Biochemist: This site on the bacterial 3-deoxy-D-manno-octulosonate 8-phosphate phosphatase KdsC mixes greasy side chains with charged ones that are costly to strip of water. How does a 63-residue minibinder cover both?

The target is: MNQDWTPEQFAQCARRLKLVLTDCDGVLTDGGVYYSKHGEELKRFNIRDGMAVERLRLLAGIETGIVSGELSPSVARRAEKLQITELHLGSKDKAATVKAILERLNLNSREVAYVGDDVNDLPAFAVVGLTACPGDALSEVKAAAHIVLGRPGGHGVFREFAEMVLKARADAGAL

The starting binder is: GLSLAEYVRLVRRAFRFADEDPSVHIYIIVDLRGFTEEQRRILYRIMRVLRERGRIHIKDLSQ

The two are predicted to dock like this:
Amino acid sequence: MNQDWTPEQFAQCARRLKLVLTDCDGVLTDGGVYYSKHGEELKRFNIRDGMAVERLRLLAGIETGIVSGELSPSVARRAEKLQITELHLGSKDKAATVKAILERLNLNSREVAYVGDDVNDLPAFAVVGLTACPGDALSEVKAAAHIVLGRPGGHGVFREFAEMVLKARADAGAL
Amino acid sequence: GLSLAEYVRLVRRAFRFADEDPSVHIYIIVDLRGFTEEQRRILYRIMRVLRERGRIHIKDLSQ
Repeated sequence: MNQDWTPEQFAQCARRLKLVLTDCDGVLTDGGVYYSKHGEELKRFNIRDGMAVERLRLLAGIETGIVSGELSPSVARRAEKLQITELHLGSKDKAATVKAILERLNLNSREVAYVGDDVNDLPAFAVVGLTACPGDALSEVKAAAHIVLGRPGGHGVFREFAEMVLKARADAGAL
Repeated sequence: GLSLAEYVRLVRRAFRFADEDPSVHIYIIVDLRGFTEEQRRILYRIMRVLRERGRIHIKDLSQ
């Protein structure tokens, strides 16, 4: 925990979550892109992160959304495969995008988490209730996040976050 | 002066308080003179969202 958060405070936040928003590049990928003379060809996604999306939905009723500054057909196709309906590409103002999502879905900020890795994610961090970043995120992002995750982007970091949320919810429900 | 990260954390706390209690008015004082242009752009985006709330009031000391 980056701030004075306790495991109990994390569990309280985790129990309220209805939506996890994430950047794509640098979180669901390692930020690498394969280019040719025709432009961007491929991005590499981690299959454990894909399973995290399904596990959050099935075990906790928590949906996943993607908020990306890039217009990328590969991200759209990945979202389709994972049945992610909150897909926001080409977002140049992530605070405004997240605010619009909250209003449209009638969500309170404390019901939403955001996972981001770069300075353009900081406006989104300001308007949600739970924030996390990969271990290789920029130093200012780490300083602003509630949680600095252990894994780097593209190497199962979204799954790591999801499993923390699922464990905290399961522990709070145990007798 | 607060750092960029400290301002983000402050704003997040204010945003949550305003969501939880509609009678609350929050006053934030900022000084942008110590920030880079990139950092200022980030703060301006955050401040725009806050001002749209109507109950969060920002005073910029750099003026």

Structural biologist: We can compare replacements, each against the working design, the best one so far. Every structure and binding effect here is computed, not measured.

Biochemist: The first round is E38F, in binder helix 2.

Structural biologist: The starting binder has no reliable pose, so its contacts, including those of Glu38, are unknown. The variant ranks about the same, and its placement is equally uncertain.

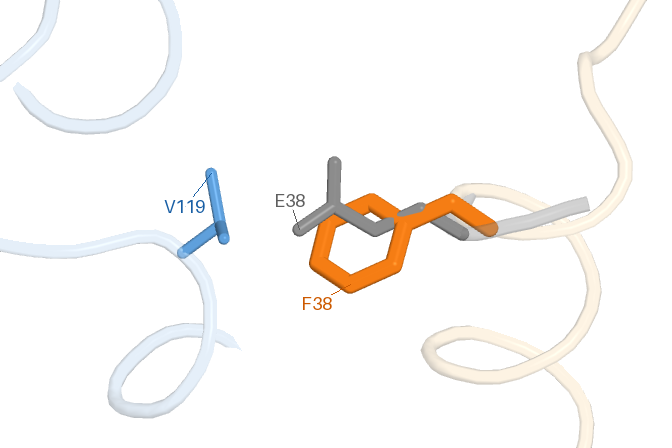
E38F beside target Val119, with the old side chain gray, the new one orange and target residues blue. Here and below, any dashes link polar atoms that lie close in one sampled model; only those that persist from model to model count as bonds in the text.

Biochemist: What about L4Y, in helix 1?

Structural biologist: It is predicted to bind worse. With neither leucine nor tyrosine reliably placed, contacts cannot say why.

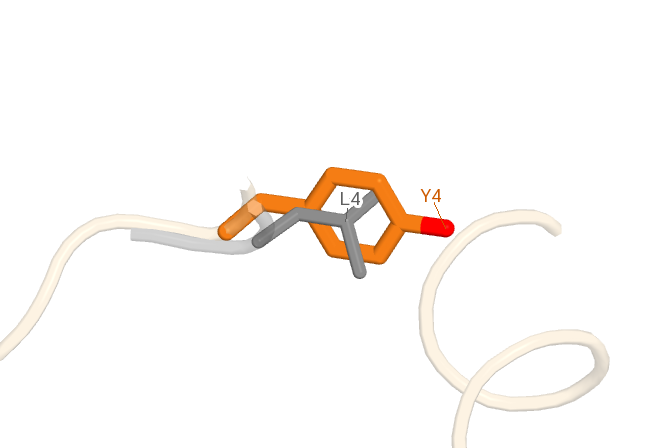
L4Y, with the old binder laid onto the new pose and no target residue close enough to draw.

Biochemist: E20D shortens an acid in the same helix.

Structural biologist: The ranking holds level. Asp20 hydrogen-bonds to target Asn108 and forms a salt bridge with target Arg110, but these bring no net advantage, so Glu20 stays.

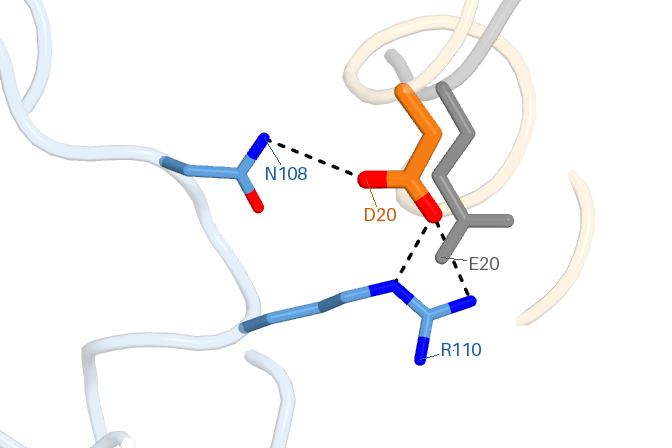
E20D with target Asn108 and Arg110.

Biochemist: And I46F, in helix 2?

Structural biologist: That scores below the working design. The pose remains unresolved, so blaming the ring's bulk would be a guess.

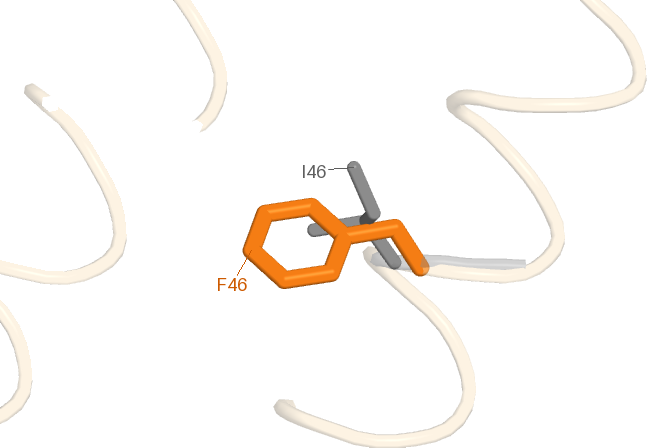
I46F, with the old binder overlaid on the new pose and no target residue within drawing range.

Biochemist: R48D reverses a charge on that helix.

Structural biologist: It makes a poorer predicted binder, again without a dependable pose to interpret.

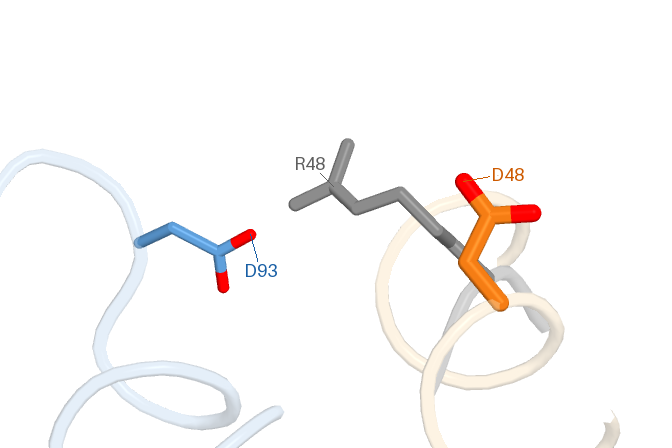
R48D with target Asp93.

Biochemist: R45N removes a charge one turn away.

Structural biologist: There is no appreciable change, and asparagine leaves the docking unsettled.

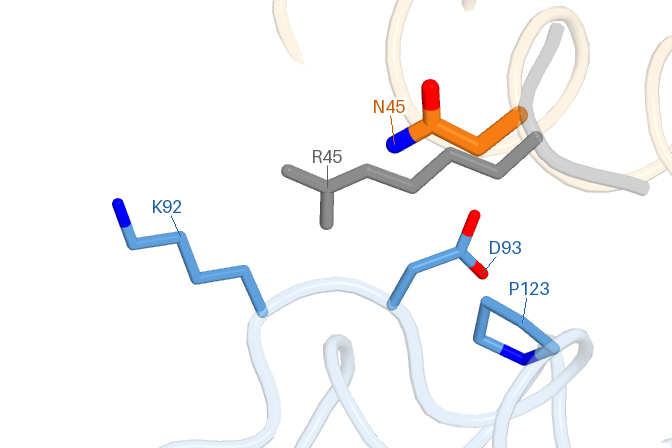
R45N with target Lys92, Asp93 and Pro123.

Biochemist: D19N turns a helix 1 acid into its amide.

Structural biologist: The modelled interaction gets weaker. The charge may matter, since the shape hardly changes, but no trustworthy pose backs that up.

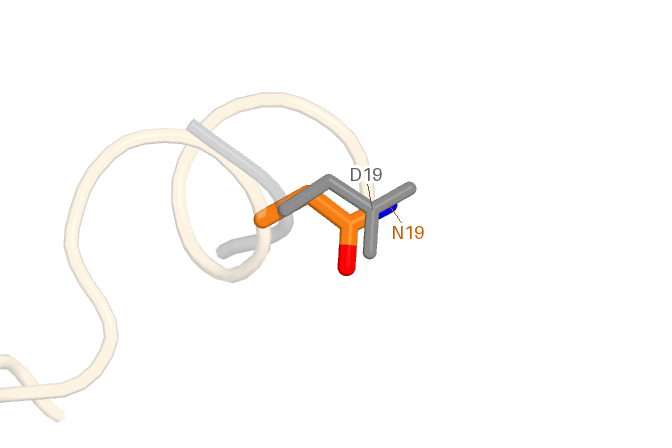
D19N, with the old binder superposed on the new pose and no target residue near enough to show.

Biochemist: What does E52D do, in helix 2?

Structural biologist: The shorter acid ranks worse. Its location on the target is uncertain, leaving the cause open.

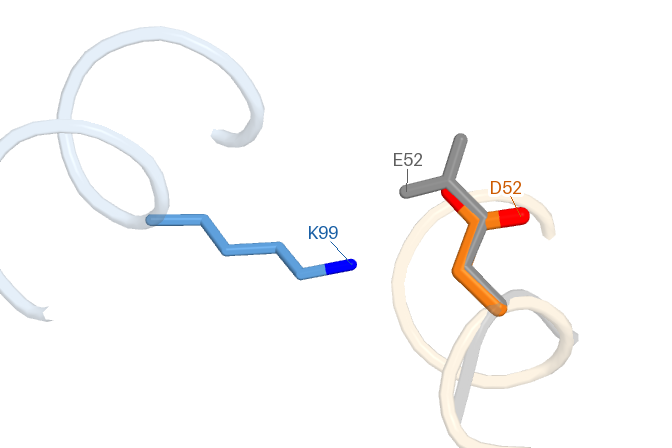
E52D with target Lys99.

Biochemist: Back at position 45, what about R45Q?

Structural biologist: Arg45 has no assignable partners. The variant is predicted to bind better and becomes the working design. It has a defined pose, with Gln45 hydrogen-bonding to the backbone of target Lys92 and resting against target Asp93 and Pro123. Asparagine also removes the charge, without benefit, so glutamine's extra reach probably matters.

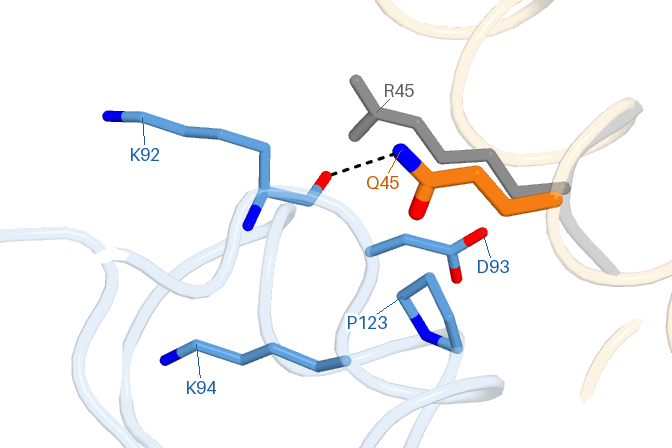
R45Q with target Lys92, Asp93, Lys94 and Pro123.

Biochemist: On that background, how does L4H fare?

Structural biologist: Leu4 lies against target Leu122 and Glu140, its backbone hydrogen-bonded to the latter. Histidine scores about level and is not kept. It hydrogen-bonds to target Ser139 as the pose shifts. Binder Ala5 loses packing while binder Tyr7 and Val11 gain some, so the changes may cancel.

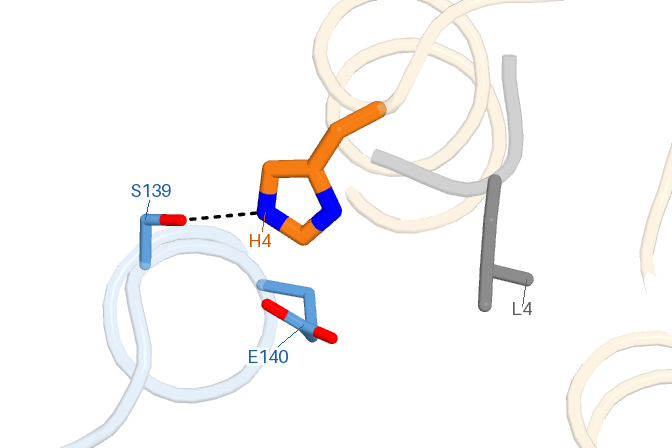
L4H with target Ser139 and Glu140, the old binder laid onto the new pose.

Biochemist: And E38L?

Structural biologist: Glu38 only grazes target Val119. Predicted binding is essentially unchanged, so glutamate stays. Leucine makes the same glancing contact, although binder Glu20 gains a salt bridge to target Arg110. With phenylalanine also neutral, position 38 looks peripheral.

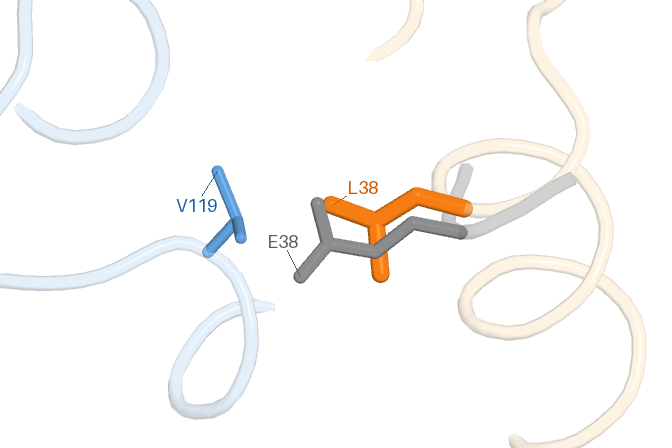
E38L with target Val119.

Biochemist: A5N puts an amide in helix 1.

Structural biologist: Ala5 nestles against target Glu140, Ala143 and Ala144, with a backbone hydrogen bond to Glu140. The replacement ranks far worse. The binder loses its defined pose, probably because a spot that fits a methyl cannot take a larger polar group.

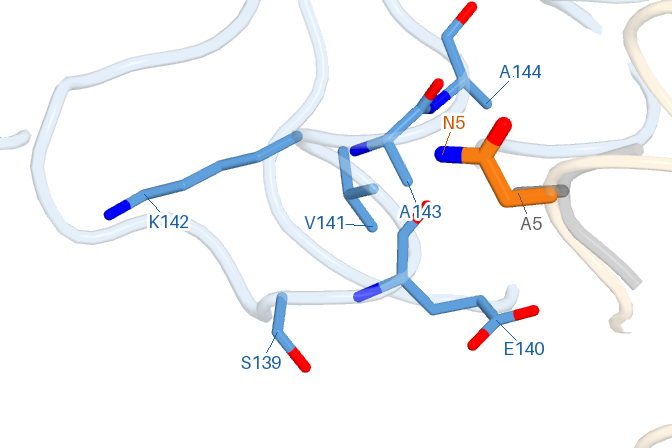
A5N laid onto the earlier pose, with target residues Ser139 through Ala144.

Biochemist: What happens with R48Y?

Structural biologist: Arg48 forms a salt bridge with target Asp93. The variant ranks much the same and is set aside. Tyrosine finds no lasting partner, while binder Glu20 pairs with target Arg110. Either that compensates or the original bridge contributes little.

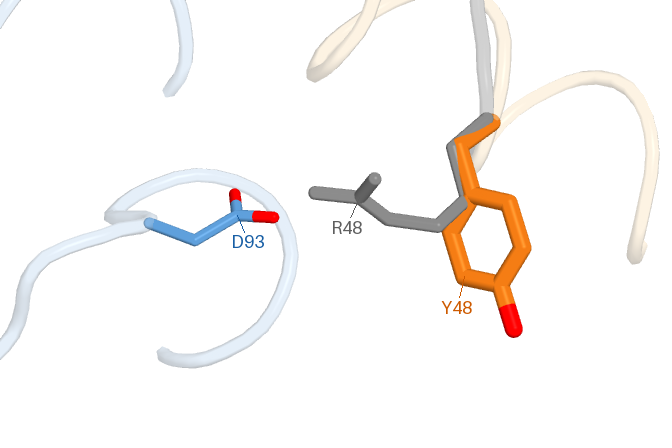
R48Y with target Asp93.

Biochemist: How about I42H, in helix 2?

Structural biologist: Ile42 covers target Val119 and Pro123. With histidine, the modelled interaction gets far weaker, and no reliable pose remains. A polar ring is probably a poor match for that hydrocarbon surface.

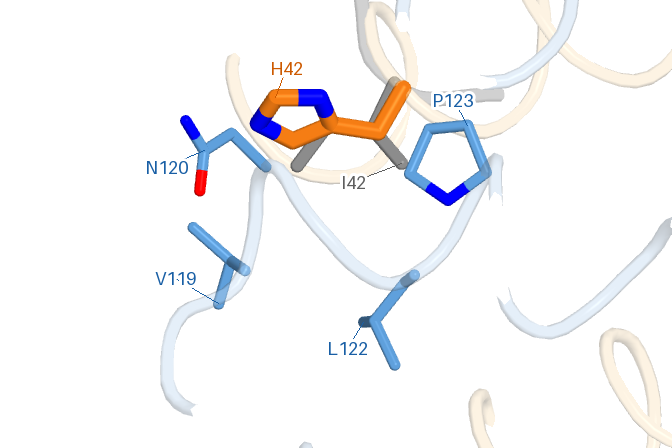
I42H with target Val119, Asn120, Leu122 and Pro123.

Biochemist: And E52Y?

Structural biologist: Glu52 makes a salt bridge with target Lys99. Tyrosine scores below it. The ring leans on the lysine without pairing charges; elsewhere binder Leu4 loses its packing against target Glu140, and binder Glu20 gains the Arg110 bridge. That exchange seems unfavorable overall.

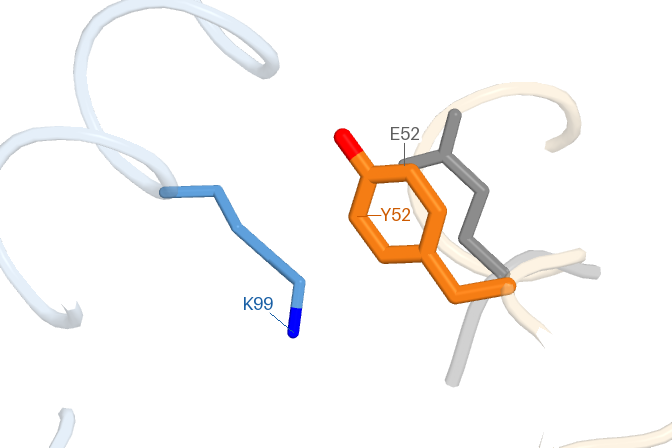
E52Y with target Lys99.

Biochemist: E52R puts a positive charge there.

Structural biologist: Starting from the same Lys99 bridge, this comes out about even, and Glu52 stays. Arginine has no persistent target contact, and binder Arg53 ends up near the like-charged Lys99. The bridge thus appears dispensable, and the contacts don't explain why arginine is tolerated when aspartate and tyrosine are not.

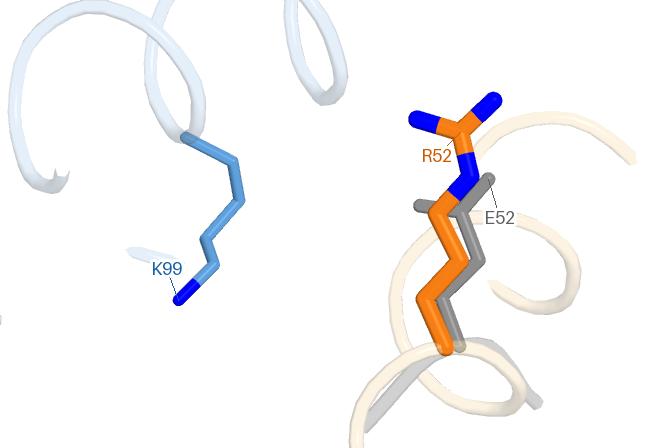
E52R with target Lys99.

Biochemist: V11F enlarges a helix 1 side chain.

Structural biologist: Val11 sits against target Ala126. The variant is a far better predicted binder and is carried forward. Phe11 itself only brushes Ala126, but binder Phe15 now meets target Leu102, while binder Val8 loses contact with target Phe125 and Ala126. The ring may act indirectly by reseating the helix, though the contacts hardly explain so large a gain.

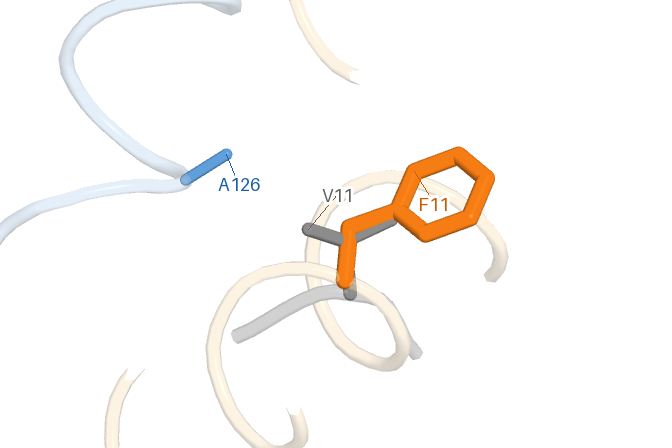
V11F with target Ala126.

Biochemist: And R16T, farther along that helix?

Structural biologist: Binder Arg16 just skims target Ser109. Threonine ranks better and is kept. It settles against target Arg110, while binder Glu20 gains a salt bridge to the target's own Arg16 and a hydrogen bond to target Asn108. Binder Arg12 also reaches target Thr131. Removing a long cation near two target arginines plausibly eases the approach.

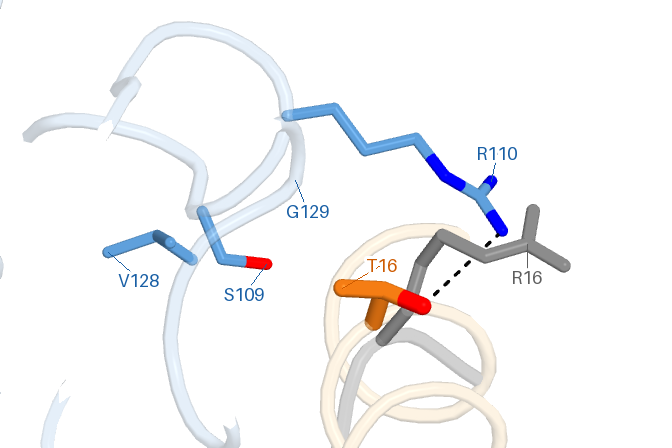
R16T with target Ser109, Arg110, Val128 and Gly129.

Biochemist: Which design ranks best overall?

Structural biologist: The one carrying V11F+R16T+R45Q, which scores far above the start and has a confidently predicted interface.

Its sequence is: GLSLAEYVRLFRRAFTFADEDPSVHIYIIVDLRGFTEEQRRILYQIMRVLRERGRIHIKDLSQ

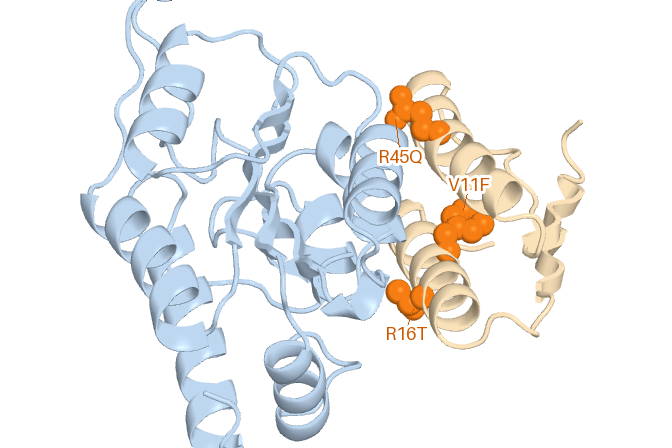
The whole complex, with the target pale blue, the binder pale orange and the side chains changed by V11F+R16T+R45Q as orange spheres.

Biochemist: So what does this target want from a binder?

Structural biologist: The predictions favor two helices presenting a nonpolar center. Binder Leu4, Val8, Ile42 and Ile46 cover the target patch from Val119 to Ala126, and the small Ala5 fits against target Ala143 and Ala144. Binder Phe15 reaches target Leu102 and Val127, and binder Val49 meets target Ala95 and Ala96. Position 11 favors phenylalanine over valine despite little direct contact.

Around that center, they favor glutamine at 45, long enough to reach the target backbone, and compact, neutral threonine at 16. Binder Asp19 and Glu20 engage the target stretch from Asn108 to Arg110, while binder Arg9 and Arg12 supply hydrogen bonds, though those arginines are untested.

Above all, the predictions argue against a larger polar residue at 5 or a polar ring at 42. They also disfavor tyrosine at 4 or 52, phenylalanine at 46, aspartate at 48 or 52, and asparagine at 19. Position 38 looks permissive, and either salt bridge, at 48 or 52, can go without predicted cost, depending on the replacement.